A binder for this site on an Actinomycetes bacterium DNA-entry nuclease has to match a chemically mixed surface. One target helix presents glycines, serines and aliphatic side chains among flexible, positively charged arginines and lysine, while nearby loops and strands add tyrosines and further charges. Covering such a surface displaces water from polar groups, which then need new partners.

Target sequence: MGLSKTRYPAVRRHWEAAIANGWPRVLTVHRAGAERRRSMLLAGMPTRPGMDRDEYPMAMARTSVKADVAYVDSGQNRGAGSVQGIKLRRYCSGQRFKIVWY

Starting design, an 83-residue helical minibinder: SRRFQELLDILGSAIGKSQQRIEERGGENAEDVREEVGEEAAEEIRELLDEESAEEAIALIRDFLRDPDADIEEAVDRLEALV

A model of the two together, with the target as the first chain:
């Protein structure tokens, strides 16, 4: 799945740092329970104006509540999230993918 | 196709920027935000596609940004057909 490195540099910085710290580069789709996993992970973390609490791996691509969390620019995060939804729209749970920056 | 992937990124970026700017303004001036973001997307699209395809893609993205009930799958399919 391709994402623009010039449109989403803050997202790229977060995800590549998470991968460098040991989070997986190849992810598996797990849609069931994704909203709950996100809610449980972020419950103790405050929001910030202009920022979103970005997760890696994303909630629809992990089975655990645990993920790497960073504050990223909300425009970039929501843009990258919308593109992910579009490009992954036909992936079923159990299918594998990775992010490719172009 | 690379062009199709870039169109999807332009659409996604436009959605994200619109949401952020509308929120920053407390929900006020949403139409002005959509026009600003739509024109930014239009500039990018004109550099990506030929004139005829660019204007159709621009119209699709502007209509999508303005319509809260817009069908994302239909918009994506129509964009794909342009490249």
């Amino acid at each position: 799945m391709g994402l623009s490195k010039t449109r989403y540099p803050a997202v790229r910085r977060h995800w590549e740092a998470a991968i460098a710290n040991g989070w997986p580069r190849v992810l598996t789709v797990h849609r069931a329970g994704a909203e709950r996993r996100r809610s449980m992970l972020l419950a103790g973390m405050p929001t910030r104006p202009g920022m979103d609490r970005d997760e890696y791996p994303m909630a629809m691509a992990r089975t655990s509540v645990k993920a790497d969390v960073a504050y990223v620019d909300s425009g970039q995060n929501r843009g990258a999230g919308s593109v992910q939804g579009i490009k992954l729209r036909r992936y079923c749970s159990g299918q594998r993918f990775k992010i490719v920056w172009y | 196709s690379r062009r199709f992937q870039e169109l999807l990124d332009i659409l996604g970026s436009a959605i994200g920027k619109s949401q952020q700017r509308i929120e920053e303004r407390g929900g006020e001036n949403a139409e002005d935000v959509r026009e600003e973001v739509g024109e930014e997307a239009a500039e990018e699209i004109r550099e990506l596609l030929d004139e005829e395809s660019a204007e159709e893609a621009i119209a699709l993205i502007r209509d999508f940004l303005r319509d809260p009930d817009a069908d994302i799958e239909e918009a994506v399919d129509r964009l794909e057909a342009l490249v």

The starting binder meets the target mainly through helix 1, with further contacts from helices 2 and 4. Nothing here is measured: all structures and outcomes come from computed predictions and their interface scoring. Each mutant is made from, and compared with, the running best, which is initially the starting design.

## Mutant 1: Q5Y

Q5Y is predicted to be tolerated, with no real gain, and is not kept. Gln5, in binder helix 1, hydrogen-bonds to target Lys87 and has a backbone hydrogen bond with target Tyr102. Tyrosine gives these up and rests against Lys87, so packing may roughly compensate for the lost polar contacts.

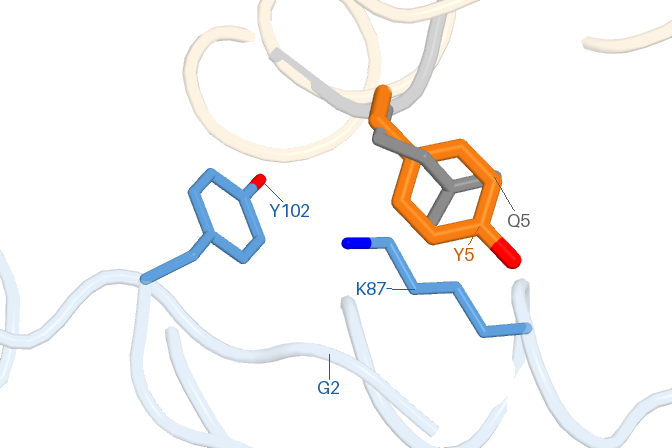
Q5Y, with the old side chain in gray, the new one in orange, and target Gly2, Lys87 and Tyr102 in blue. Only one of the repeated predictions is pictured each time, with dashes for its possible hydrogen bonds; some don't hold up in repeat predictions, and the text doesn't count them.

## Mutant 2: G16Q

The G16Q mutant is a poorer predicted binder, so glycine stays. In helix 1, Gly16 lightly brushes target Gly75, Arg78 and Gly79. The mutant cannot be placed reliably on the target, possibly because the helices approach too closely here to admit glutamine.

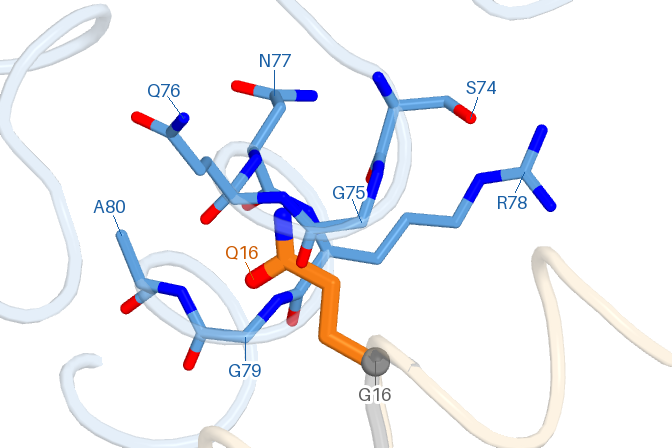
G16Q overlaid on the earlier pose, with target residues Ser74 through Ala80.

## Mutant 3: G12D

G12D is expected to reduce affinity and is discarded. Binder Gly12, a turn from Gly16, just reaches target Tyr8, Gly79, Ser82 and Val83. Aspartate leaves the binding geometry uncertain. A carboxylate here would plausibly be both crowded and poorly hydrated.

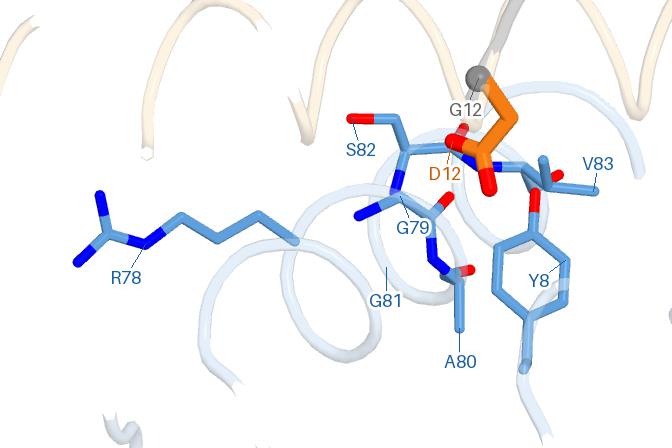
G12D superimposed on the earlier pose, with target residues including Tyr8, Gly79, Ser82 and Val83.

## Mutant 4: D9H

D9H is predicted to be damaging, and aspartate is retained. From helix 1, Asp9 forms a salt bridge with target Lys87, hydrogen-bonds to Tyr102, has a backbone hydrogen bond with Tyr8 and lies against Arg7. No dependable complex emerges with histidine, which is larger, lacks the negative charge and probably cannot sustain this network.

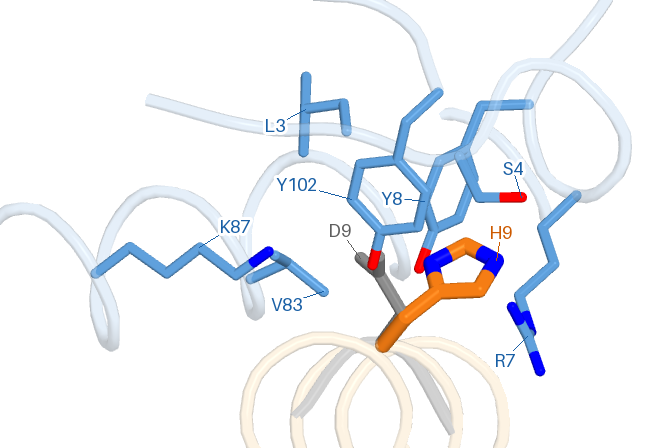
D9H laid onto the earlier pose, with target residues including Arg7, Tyr8, Lys87 and Tyr102.

## Mutant 5: E44M

By the score, E44M is about level with the running best, which stays unchanged. Glu44, in binder helix 2, forms a salt bridge with target Arg7, whereas methionine only grazes that residue. Binder Ile15 also loses its packing against target Ser82. The salt bridge appears to contribute little, as is common for ion pairs exposed to water.

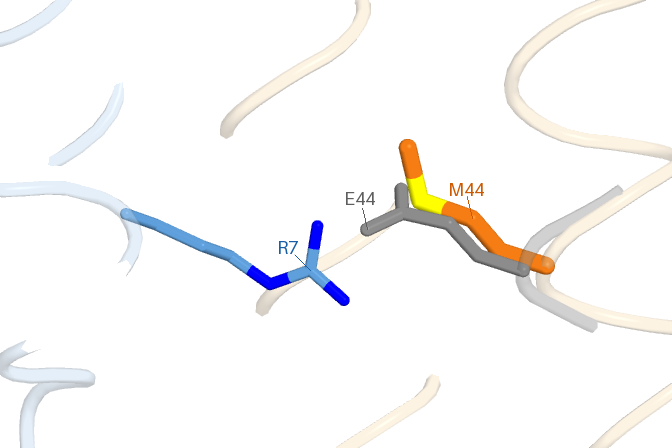
E44M, shown with target Arg7.

## Mutant 6: L8R

With L8R, the design is predicted to bind worse, so leucine remains. Leu8 of helix 1 sits against target Ile86 and Lys87. The mutant has no trustworthy placement, but arginine would presumably spoil a nonpolar contact and bring a like charge close to Lys87.

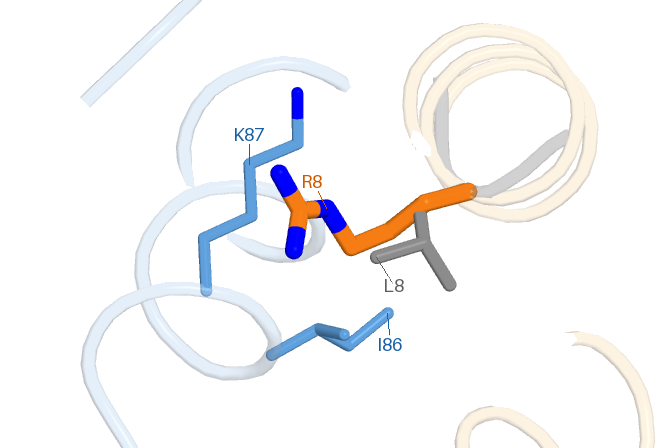
L8R overlaid on the earlier pose, with target Ile86 and Lys87.

## Mutant 7: I10Q

I10Q is inferior by the score and is dropped. Ile10, in helix 1, makes only marginal contact with target Arg7, and the mutant's binding mode is unresolved. The contacts do not explain this result, although isoleucine may help support the binder's own fold.

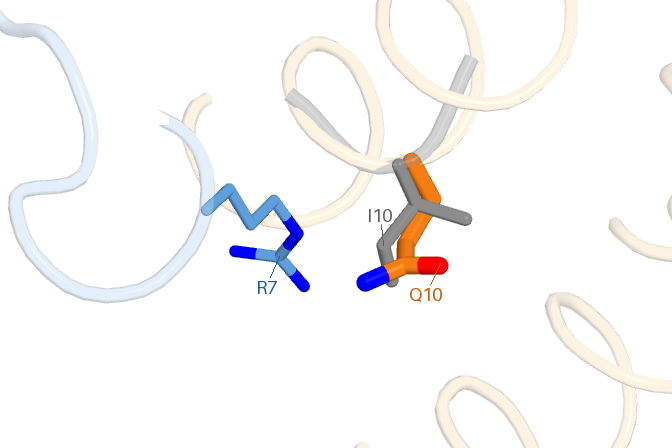
I10Q superimposed on the earlier pose, with target Arg7.

## Mutant 8: Q20E

Q20E is expected to reduce affinity and is not carried forward. Gln20 of helix 1 hydrogen-bonds to target Asp73, Ser74 and the Gly75 backbone, and fits against Ser74 and Gly75. The glutamate complex is too uncertain to interpret. Glutamate has nearly the same shape, so the likely problems are loss of the amide's hydrogen-bond donor and repulsion from Asp73.

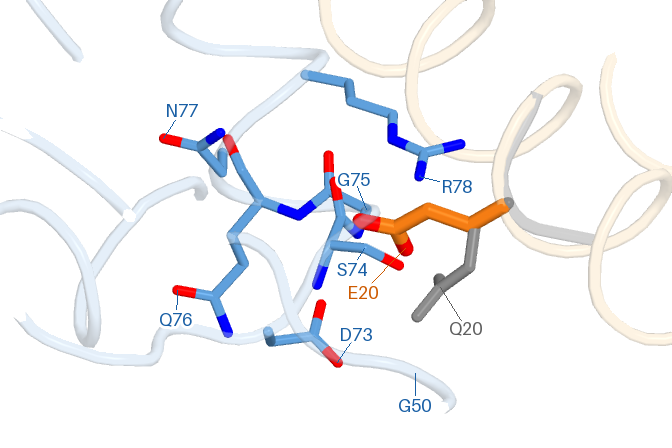
Q20E laid onto the earlier pose, with target Gly50 and Asp73 through Arg78.

## Mutant 9: Q20R

Q20R gives a poorer predicted binder, leaving glutamine in place. No reliable arrangement replaces its contacts with target Asp73, Ser74 and Gly75, even though arginine could in principle pair with the aspartate. Since both charges fare worse, this position seems to suit a neutral amide of glutamine's reach.

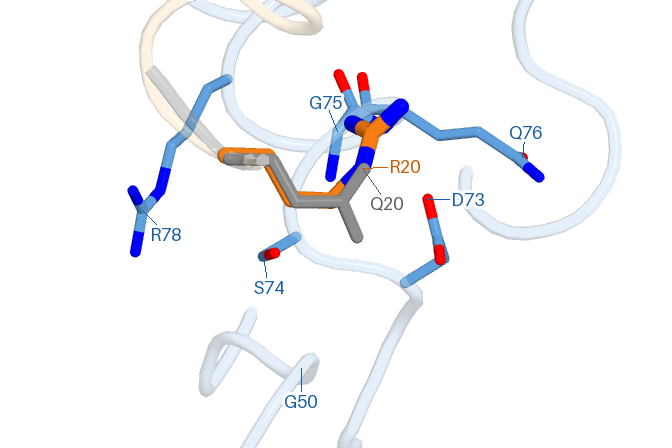
Q20R overlaid on the earlier pose, with target residues including Asp73, Ser74, Gly75 and Arg78.

## Mutant 10: I15V

I15V is predicted to be damaging and is set aside. Ile15 in helix 1 leans on target Ser82, and with valine the binder's position becomes uncertain. Loss of that contact alone is a weak explanation, since E44M loses it without penalty. Valine's lower helix propensity or poorer packing within the binder may contribute.

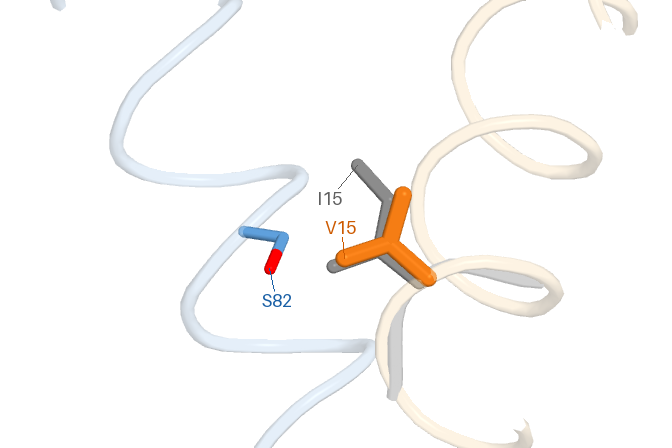
I15V superimposed on the earlier pose, with target Ser82.

## Mutant 11: Q19F

The Q19F mutant is predicted to bind worse, so the starting design remains the running best. Gln19 of helix 1 lies along target Arg78. Aromatic rings can stack on arginine, but no well-defined complex results here, suggesting that a flexible polar side chain fits better.

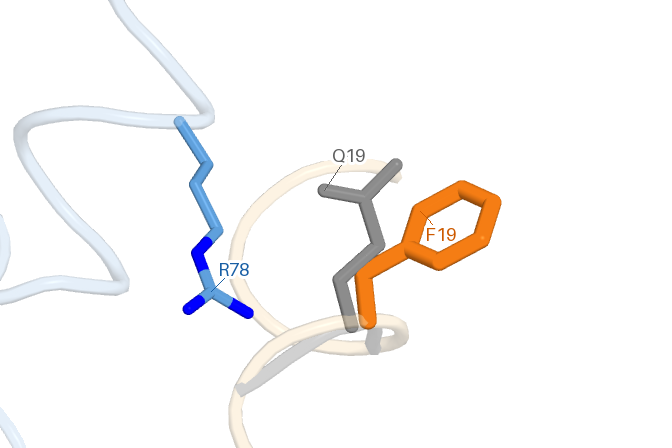
Q19F laid onto the earlier pose, with target Arg78.

## Mutant 12: K17H

K17H is predicted to be advantageous, and this mutant becomes the running best. Lys17 in helix 1 scarcely reaches target Gly75, whereas histidine settles against it. Binder Ser13 gains a hydrogen bond to target Tyr8, while binder Gln5 and Asp9 lose their backbone hydrogen bonds with target Tyr102 and Tyr8, respectively. The flat ring may suit the backbone exposed at a glycine, and removing a positive charge near a basic surface could also help.

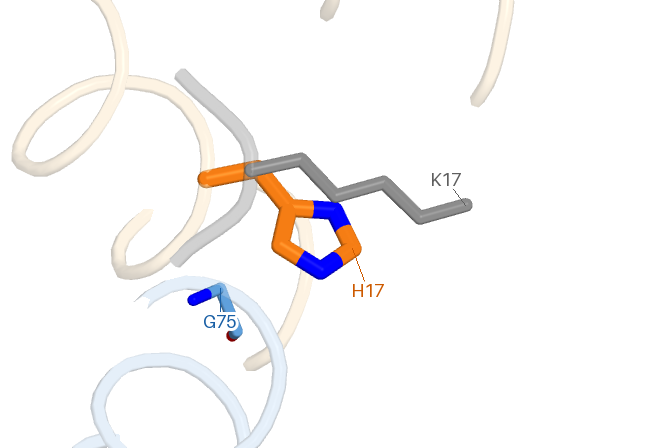
K17H, shown with target Gly75.

## Mutant 13: L8Y

Adding L8Y makes a far poorer predicted binder, and the mutation is rejected. Binder Leu8 nestles against target Ile86 and Lys87, while the tyrosine mutant finds no convincing placement. Together with L8R, this suggests a space suited to a moderate aliphatic side chain, with little allowance for extra bulk or polarity.

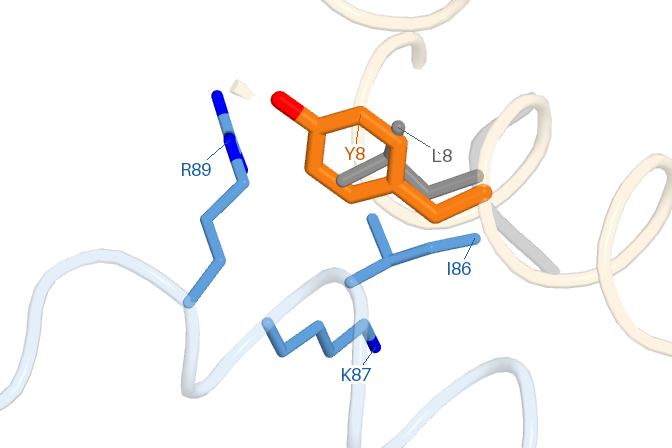
L8Y, shown with target Ile86, Lys87 and Arg89.

## Mutant 14: E73F

E73F is expected to enhance affinity greatly and joins K17H in the running best. Before the mutation, Glu73 of helix 4 lies against target Arg89 and forms salt bridges with Arg89 and Arg90. Phenylalanine trades those ion pairs for packing against both Ile86 and Arg89 of the target. Covering this nonpolar surface is probably worth more than pairing the charges.

Contacts along helix 1 also change. Binder Gln5 gains packing with target Tyr102, binder Gln19 with target Arg78, and binder Ser13 gains a hydrogen bond to target Arg7. Meanwhile, target Lys87 loses its packing with binder Leu8 and its salt bridge with binder Asp9, and binder Leu11 no longer rests on target Ile86.

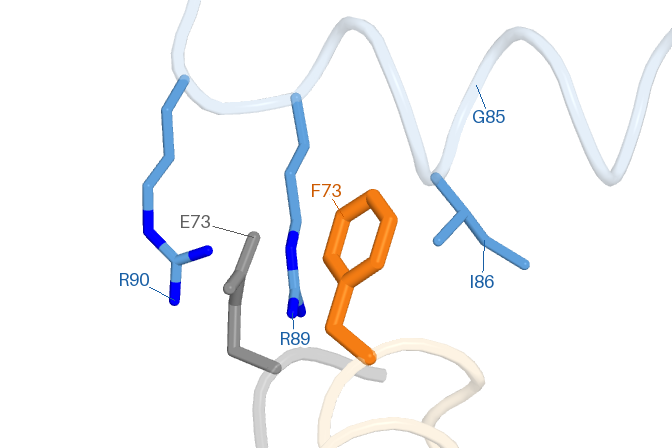
E73F, shown with target Gly85, Ile86, Arg89 and Arg90.

## Mutant 15: Q5L

By the score, Q5L is inferior to the running best and is not adopted. Binder Gln5 now hydrogen-bonds to target Lys87 and Tyr102 and lies against the tyrosine, whereas leucine only skims both. Unlike the earlier Q5Y, this mutation appears to surrender polar contacts without providing packing in return.

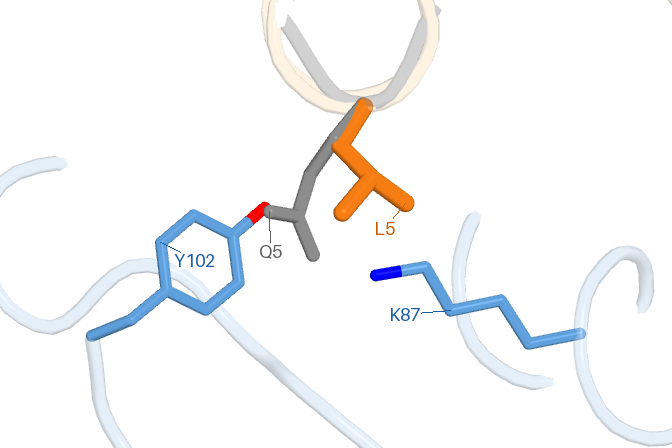
Q5L, shown with target Lys87 and Tyr102.

## Mutant 16: Q5D and V76A

Together, Q5D and V76A give a better predicted binder, and both are kept. Binder Asp5 replaces glutamine's hydrogen bonds with a salt bridge to target Lys87 and still rests against Tyr102. In helix 4, Ala76 touches target Ile86, as valine does before the mutation. Binder Leu8 regains packing with target Lys87, and binder Asp9 and Gln19 gain hydrogen bonds to target Tyr8 and Arg78, respectively.

Aspartate may supply the charged partner that Lys87 loses with E73F, while the small, helix-favoring alanine may ease the fit around Ile86. Neither mutation is tested alone, so the gain cannot be assigned to either.

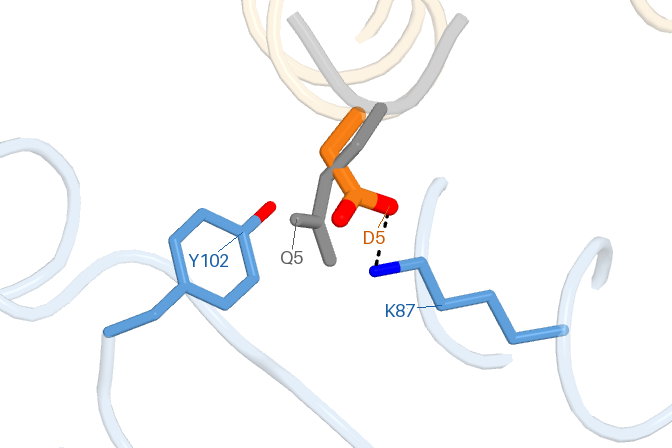
Q5D, shown with target Lys87 and Tyr102.

## The final design and what the site favors

The overall best design carries Q5D, K17H, E73F and V76A. It is predicted to bind far better than the starting design, and its interface is modelled with confidence.

Final sequence: SRRFDELLDILGSAIGHSQQRIEERGGENAEDVREEVGEEAAEEIRELLDEESAEEAIALIRDFLRDPDADIFEAADRLEALV

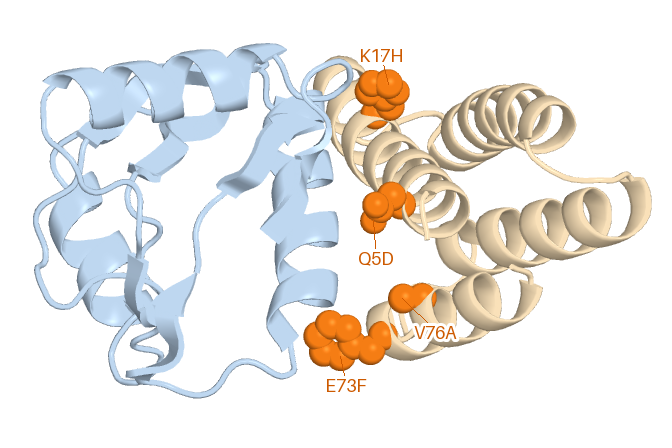
The whole final complex, with the target in pale blue, the binder in pale orange and the side chains that differ from the start as orange spheres.

The predictions favor a binder that surrounds target Ile86 with nonpolar side chains, here Leu8, Ile72, Phe73 and Ala76. An aromatic ring at binder position 73, reaching target Gly85, Ile86 and Arg89, gives the largest predicted gain, while position 8 prefers leucine to arginine or tyrosine.

Around this patch they favor well-matched polar groups on the binder: Asp5 for target Lys87, Asp9 for target Tyr8 and Tyr102, Gln19 for target Arg78, neutral Gln20 for target Asp73 and Ser74, and histidine at position 17, near target Gly75. Binder Ser13 hydrogen-bonds to target Arg7. Binder Glu23, Glu44 and Asp77 pair with target Arg78, Arg7 and Arg89, respectively, although only Glu44 is tested and it appears dispensable.

The predictions argue against placing aspartate at binder Gly12 or glutamine at Gly16, where space seems tight, and for keeping isoleucine at positions 10 and 15. They also disfavor histidine at position 9, either charge at position 20, and exchanging polar side chains for leucine at position 5 or phenylalanine at position 19.